Biochemist: The target is glyoxalase from Sphingomonas sp. Leaf22: MLSHVTVGVNDVEQARRFYGPILDVLGLKPRFADAAWAGWQPPAGDRPLFIVTRPFDGGEAAVGNGQMIALLADKRATVDRCHALAMQLGGTDAGQPGVRPHYHPDYYGAYFRDPDGNKLCVCCHLPE

The starting nanobody is: EVQLVESGGGLVQAGGSLRLSCVASGIDVNIHGLAWYRQPPGNERDWVATIYGKNLVYADSVKGRFTVSRDNAKNTLYLQMNSLEPEDTATYYCWDPLNGIWGQGTLVTVSS

Predicted structure:
């Protein structure tokens, strides 16, 4: 069970403009926001939190090789919408929406990077 | 159990200064990110300042006038408020975003 995840960013206001609309489509609700960090919570319950943050040490955020956070969507249209928003809001494509049968027959996912280079996935596991 | 207790509020004339305290228990203020918020009468709570590790950040409306700091030995977060204006009148709260814990608040009234 995850308590929270953090994504390192250099400009929290810019990150909020990027993640806010995407996480809203996924049903997450804002919990807190200021110039050092911002967090979103599930539509019901308290955990896990999705947090964008300046690094604790005050230095520049850096992307770890092999790190990726996958967010669940309830339908394929939601995956498409999140990827489209990521492209509109200054993200970079890292895998267009589509079926990836090597995971399983119903897997539908999209991949993108935020403005700091952090890799995200939005995926749906349900048949359509 | 995490608890946050604010103190130091009161009545002050415009141009004056106050220092607010937030005594924390159940967390270490040197490691744990904490914030000051304020709620003007009849309004929503607004962010004022945050200290998180080496990050000291302020709302634009208070930059240059307010300073956040902490005291390890007393496990206390401070808000030094200088050049106070009537618009700074509010109840000031200490906030622990990760635990979702608010303090009880301390009232600051700035008279003209």
């Amino acid at each position: 069970m995850l308590s929270h995840v953090t994504v390192g960013v250099n400009d929290v206001e810019q990150a909020r403009r990027f993640y806010g609309p995407i996480l809203d489509v996924l049903g997450l609700k804002p919990r807190f926001a200021d110039a050092a960090w911002a967090g979103w919570q599930p539509p019901a319950g308290d955990r896990p939190l999705f947090i964008v943050t300046r690094p604790f040490d005050g230095g520049e955020a850096a992307v770890g090789n092999g790190q990726m956070i996958a967010l669940l969507a309830d339908k394929r249209a939601t995956v498409d919408r999140c990827h489209a928003l990521a492209m509109q809001l200054g993200g970079t494509d890292a895998g267009q929406p589509g079926v990836r049968p090597h995971y399983h027959p119903d897997y539908y996912g999209a991949y993108f990077r935020d403005p700091d280079g952090n890799k995200l996935c939005v995926c749906c596991h349900l048949p359509e | 159990e995490v608890q946050l207790v604010e103190s130091g509020g009161g009545l002050v004339q415009a141009g004056g200064s106050l220092r607010l305290s937030c005594v924390a228990s159940g967390i270490d203020v040197n490691i744990h990110g904490l914030a000051w918020y304020r709620q003007p009468p009849g309004n929503e709570r607004d962010w004022v300042a945050t200290i998180y590790g080496k990050n000291l950040v302020y709302a634009d409306s208070v930059k240059g006038r307010f300073t956040v700091s902490r005291d390890n030995a007393k496990n206390t977060l401070y808000l030094q408020m200088n050049s106070l204006e009537p618009e700074d009148t509010a109840t000031y709260y200490c906030w622990d975003p990760l635990n979702g814990i608010w303090g009880q608040g301390t009232l600051v009234t700035v008279s003209s």

Structural biologist: All structures and outcomes here are predictions, untested by experiment.

Biochemist: Numbering each chain sequentially, what does the binder change Y52F do?

Structural biologist: Tyr52, in CDR2, rests against target Trp37 and Phe56. The change is predicted to be neutral, so the parent stays. Phenylalanine keeps both contacts, suggesting the hydroxyl adds little.

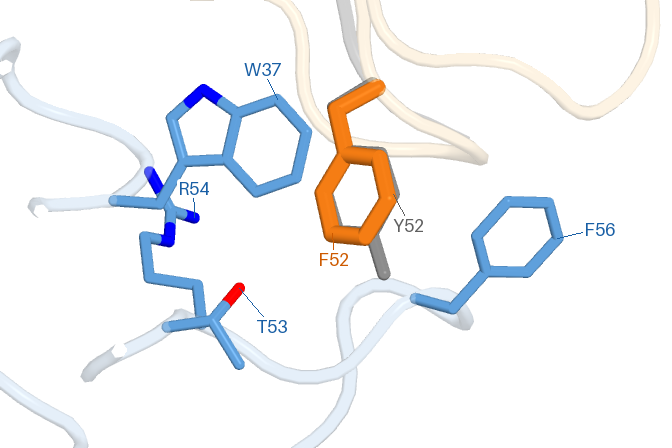
Y52F, with the old side chain gray, the new one orange, and target residues including Trp37 and Phe56 blue. Throughout, dashed lines are the polar contacts of just the one model drawn; the description keeps to bonds found in a majority of the models.

Biochemist: What about P97K?

Structural biologist: Pro97, in CDR3, lies against target Phe32 and Trp37, and its backbone hydrogen-bonds to target Arg31. Predicted affinity falls sharply. No reliable binding pose emerges, perhaps because a flexible, charged lysine suits this aromatic patch poorly.

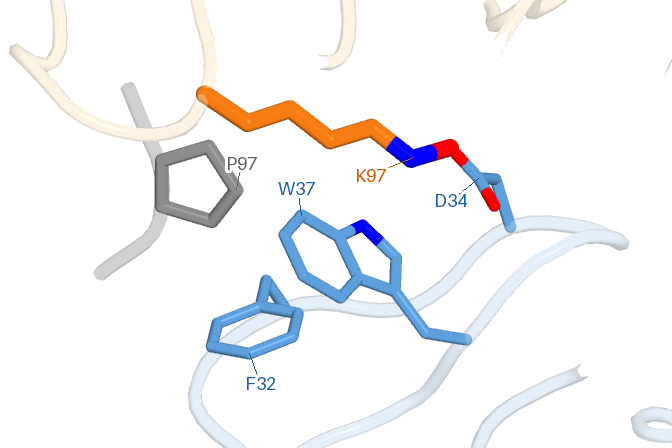
P97K beside target Phe32 and Trp37.

Biochemist: And G53F with L98Y?

Structural biologist: Gly53 in CDR2 grazes target Phe56, while the backbone of CDR3's Leu98 hydrogen-bonds to target Arg31 and Arg47. The pair is predicted to be very damaging, leaving the binder's placement uncertain. Either new ring might crowd the interface.

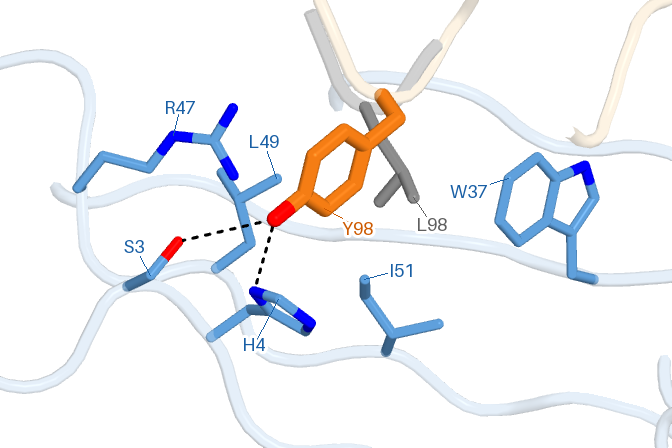
L98Y near target His4, Trp37 and Arg47.

Biochemist: How do I31L, N55D and L98M fare?

Structural biologist: Ile31 in CDR1 brushes target Phe56, Asn55 in CDR2 hydrogen-bonds to target Arg54 and the Pro55 backbone, and Leu98 makes those arginine bonds. The variant underperforms in silico. With no dependable pose, the cause remains unclear.

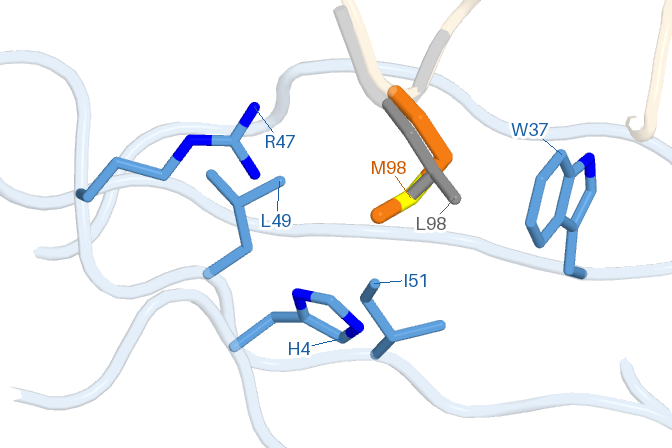
L98M near target His4, Trp37 and Arg47.

Biochemist: What happens with T50V?

Structural biologist: Thr50, in CDR2, touches target Asp34 and hydrogen-bonds to it. The predicted effect is strongly negative, with no settled pose. Valine is similar in shape but lacks the hydroxyl, so the bond to the carboxylate probably matters greatly.

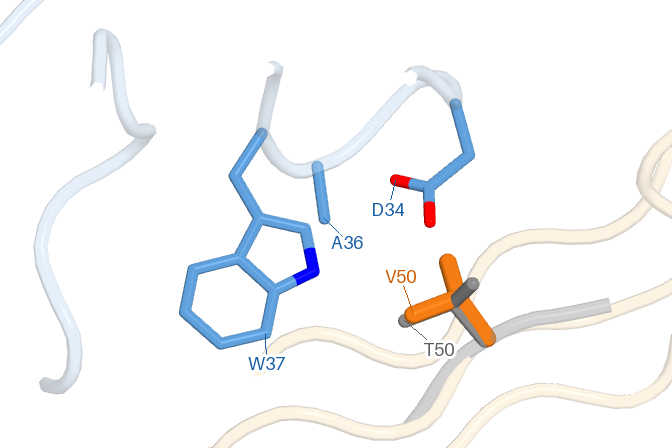
T50V beside target Asp34, Ala36 and Trp37.

Biochemist: And Y52R?

Structural biologist: Tyr52 has its ring against target Trp37 and Phe56. Predicted affinity rises, and this becomes the parent. Arginine keeps both contacts and adds hydrogen bonds to target Thr53 and the Arg54 backbone, although binder Asn55 stops packing against that Arg54. The long side chain likely replaces the ring's packing while its tip reaches extra polar partners.

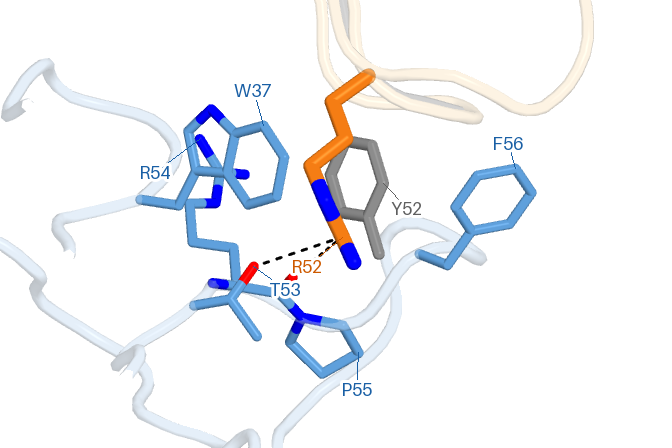
Y52R among target Trp37, Thr53, Arg54 and Phe56.

Biochemist: What comes of P97M with N99D?

Structural biologist: In CDR3, Pro97 meets target Arg31, Phe32 and Trp37, while Asn99 only skims target Arg31 and Arg47. The pair is predicted to weaken binding. Met97 keeps the aromatic contacts but loses the backbone bond to Arg31, and Asp99 forms a salt bridge with Arg47. Losing that bond or proline's rigidity may outweigh the bridge, though the changes aren't separated.

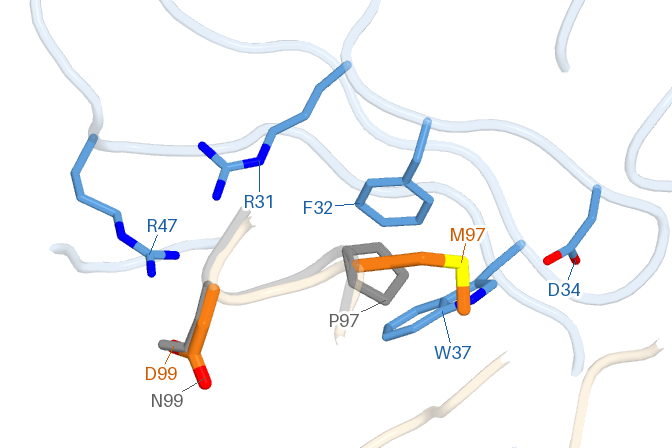
P97M and N99D with target Arg31, Phe32, Trp37 and Arg47.

Biochemist: How about T50S, N55H and V57L?

Structural biologist: Within CDR2, Thr50 bonds to target Asp34, Asn55 bonds to target Arg54 and Pro55, and Val57 sits against target Ala35 and Ala36. This variant badly underperforms in silico and cannot be placed reliably. Serine retains a hydroxyl, so that alone apparently cannot secure the fit.

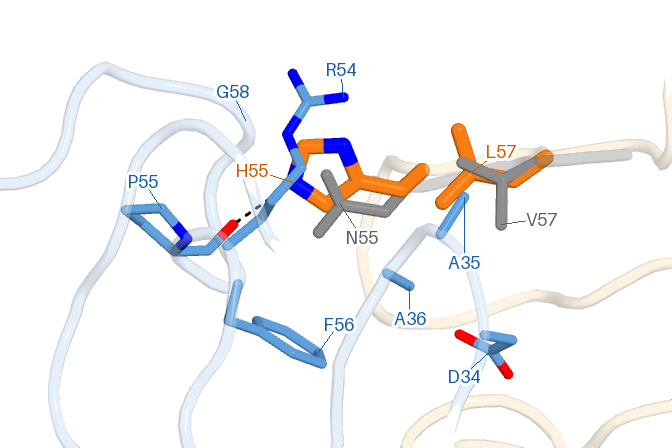
N55H and V57L near target Ala35, Ala36, Arg54 and Pro55.

Biochemist: And A35Y, R52V and P97S?

Structural biologist: The binder's Ala35, in CDR1, scarcely reaches target Asp34. Arg52 and Pro97 both provide hydrogen bonds and contact the target's aromatic rings. Predicted affinity drops steeply, and no clear pose remains. Added bulk at 35, lost reach at 52 or a looser CDR3 could each contribute.

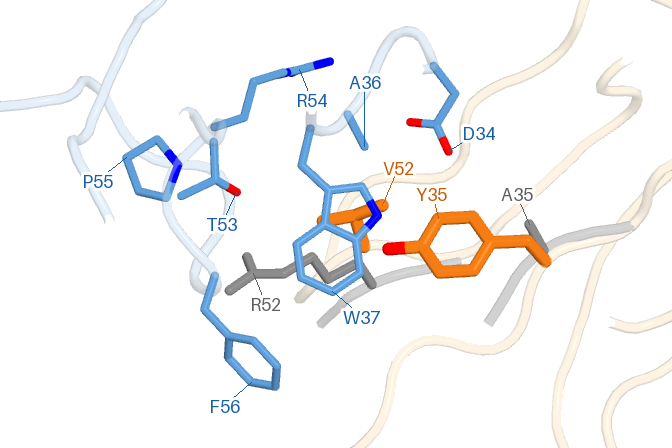
R52V and A35Y, laid onto the parent's pose, near target Asp34, Trp37 and Phe56.

Biochemist: What does T50L do?

Structural biologist: Thr50 supplies the hydrogen bond to target Asp34. Leucine is predicted to be highly damaging, with no trustworthy pose. Like valine, it offers the carboxylate no donor, which supports a need for polarity here.

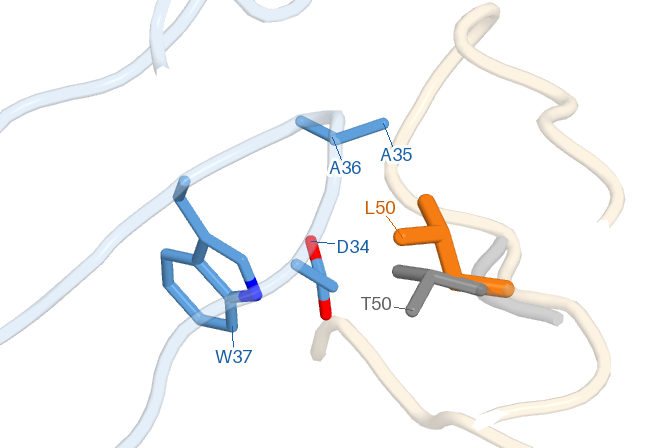
T50L beside target Asp34 and Ala36.

Biochemist: What about N55V, L98I and N99G?

Structural biologist: Asn55 bonds to target Arg54 and Pro55. Leu98 touches target His4 in this parent and bonds to target Arg31 and Arg47, which Asn99 merely brushes. The predicted effect is positive, and all three carry forward. Val55 trades its hydrogen bonds for packing against target Ala36 and Arg54. Ile98 keeps leucine's contacts and adds target Trp37, while Gly99 stays peripheral. Better nonpolar fit may explain the gain, but no single change can be credited.

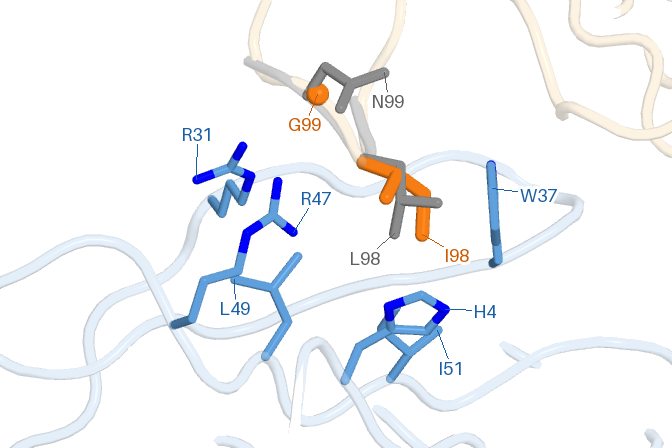
L98I and N99G with target His4, Arg31, Trp37 and Arg47.

Biochemist: How do T50V, R52P and V55T compare with that parent?

Structural biologist: Thr50 now touches target Ala36 as well as Asp34, Arg52 engages target Trp37, Thr53, Arg54 and Phe56, and Val55 meets target Ala36 and Arg54. The combination is predicted to weaken binding greatly, leaving the pose unresolved. T50V was already costly alone, and proline may also distort CDR2.

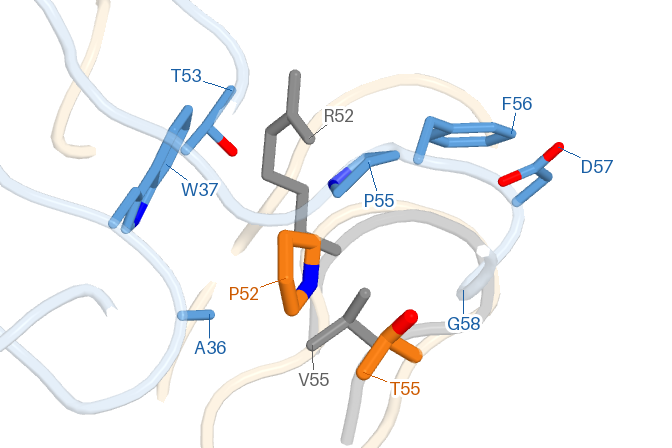
R52P and V55T near target Ala36, Trp37, Thr53 and Phe56.

Biochemist: And G33E?

Structural biologist: Gly33, in CDR1, makes only glancing contact with target Trp37. Predicted affinity falls. Glutamate packs against that ring, but binder Thr50 loses target Ala36, and binder Arg52 loses its bond to the target's Arg54 backbone. The added side chain may nudge CDR2 out of position.

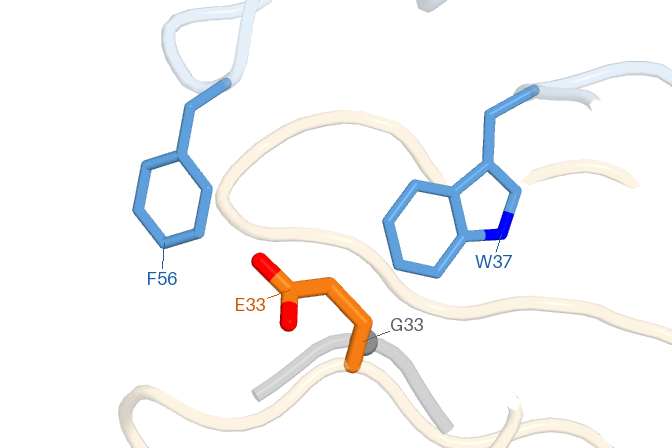
G33E beside target Trp37 and Phe56.

Biochemist: What happens with H32D and G100R?

Structural biologist: His32 in CDR1 has no consistent target contact, and Gly100 in CDR3 just reaches target Arg31. The pair outperforms the parent in silico and replaces it. Arg100 forms a salt bridge with target Asp46 and lies against Arg31 despite their like charges. That bridge is a plausible reason, but Asp32, though also without a steady contact, could help indirectly.

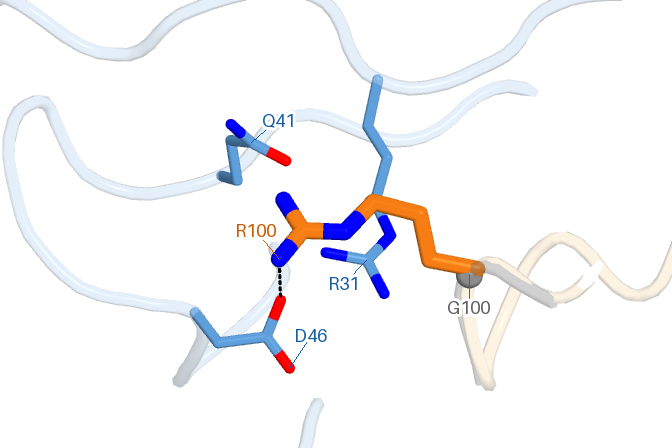
G100R with target Arg31, Gln41 and Asp46.

Biochemist: How about V57K, I98E and R100Y?

Structural biologist: Val57 covers target Ala35 and Ala36, Ile98 meets target Trp37, Arg31 and Arg47, and Arg100 pairs with target Asp46. The predicted effect is severely negative, with no convincing pose. Charges at two nonpolar contacts and removal of the salt bridge are all possible causes.

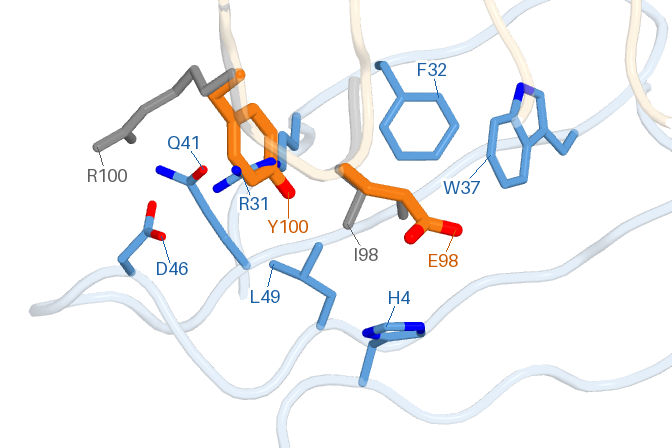
R100Y and I98E, laid onto the parent's pose, near target Arg31, Trp37 and Asp46.

Biochemist: And G33A?

Structural biologist: Gly33 hardly contacts target Trp37. Alanine is predicted to weaken binding substantially, so the parent stays. Its methyl group rests on Trp37, which doesn't explain so large a loss. Since glutamate also fares poorly, this position may need glycine's small size or backbone freedom.

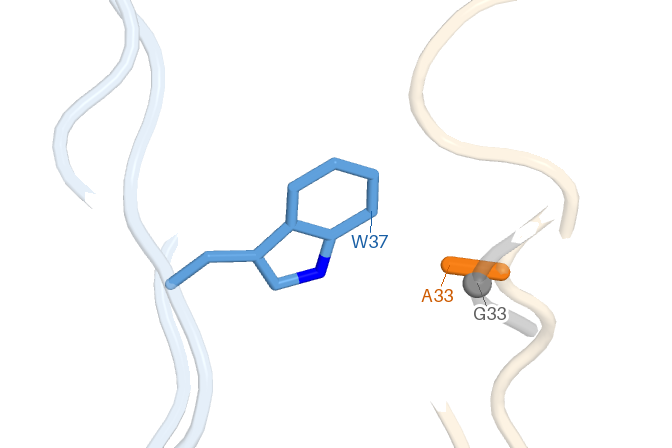
G33A beside target Trp37.

Biochemist: Which design comes out best overall?

Structural biologist: The one carrying H32D, Y52R, N55V, L98I, N99G and G100R. It far outperforms the starting nanobody in silico, and its interface is confidently predicted: EVQLVESGGGLVQAGGSLRLSCVASGIDVNIDGLAWYRQPPGNERDWVATIRGKVLVYADSVKGRFTVSRDNAKNTLYLQMNSLEPEDTATYYCWDPIGRIWGQGTLVTVSS

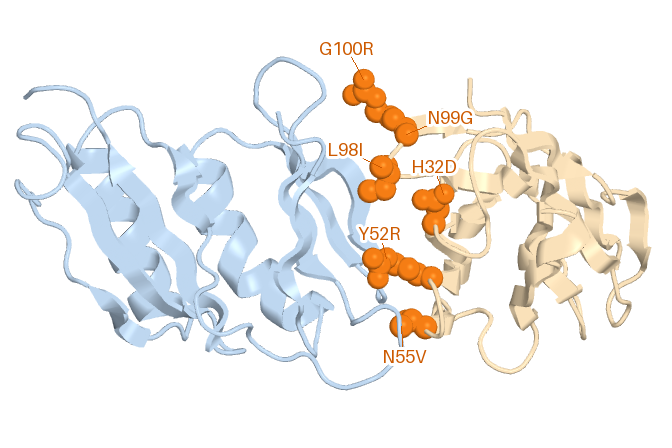
The final complex, with the target pale blue, the binder pale orange and side chains that differ from the start as orange spheres.

Biochemist: So what does this target want from a binder?

Structural biologist: The predictions favor packing around target Trp37, held by polar contacts from CDR2 and CDR3. In CDR2, that means threonine at 50 to hydrogen-bond with target Asp34, and arginine at 52 to combine packing on aromatic rings with hydrogen bonds. Compact nonpolar residues at 55 and 57 suit the surface around target Ala36. Binder Lys54 adds a backbone-to-backbone bond with target Phe56, and framework Trp47 covers target Asp34 and Ala35.

In CDR3, they favor proline at 97 and isoleucine at 98, which offer nonpolar side chains while their backbones bond to target arginines, plus arginine at 100 facing target Asp46. The preferences at 55, 57, 98 and 100 are less certain because they come from combined changes.

The clearest things to avoid, by these predictions, are a nonpolar replacement at 50, lysine at 97 and a side chain at 33, even a methyl group.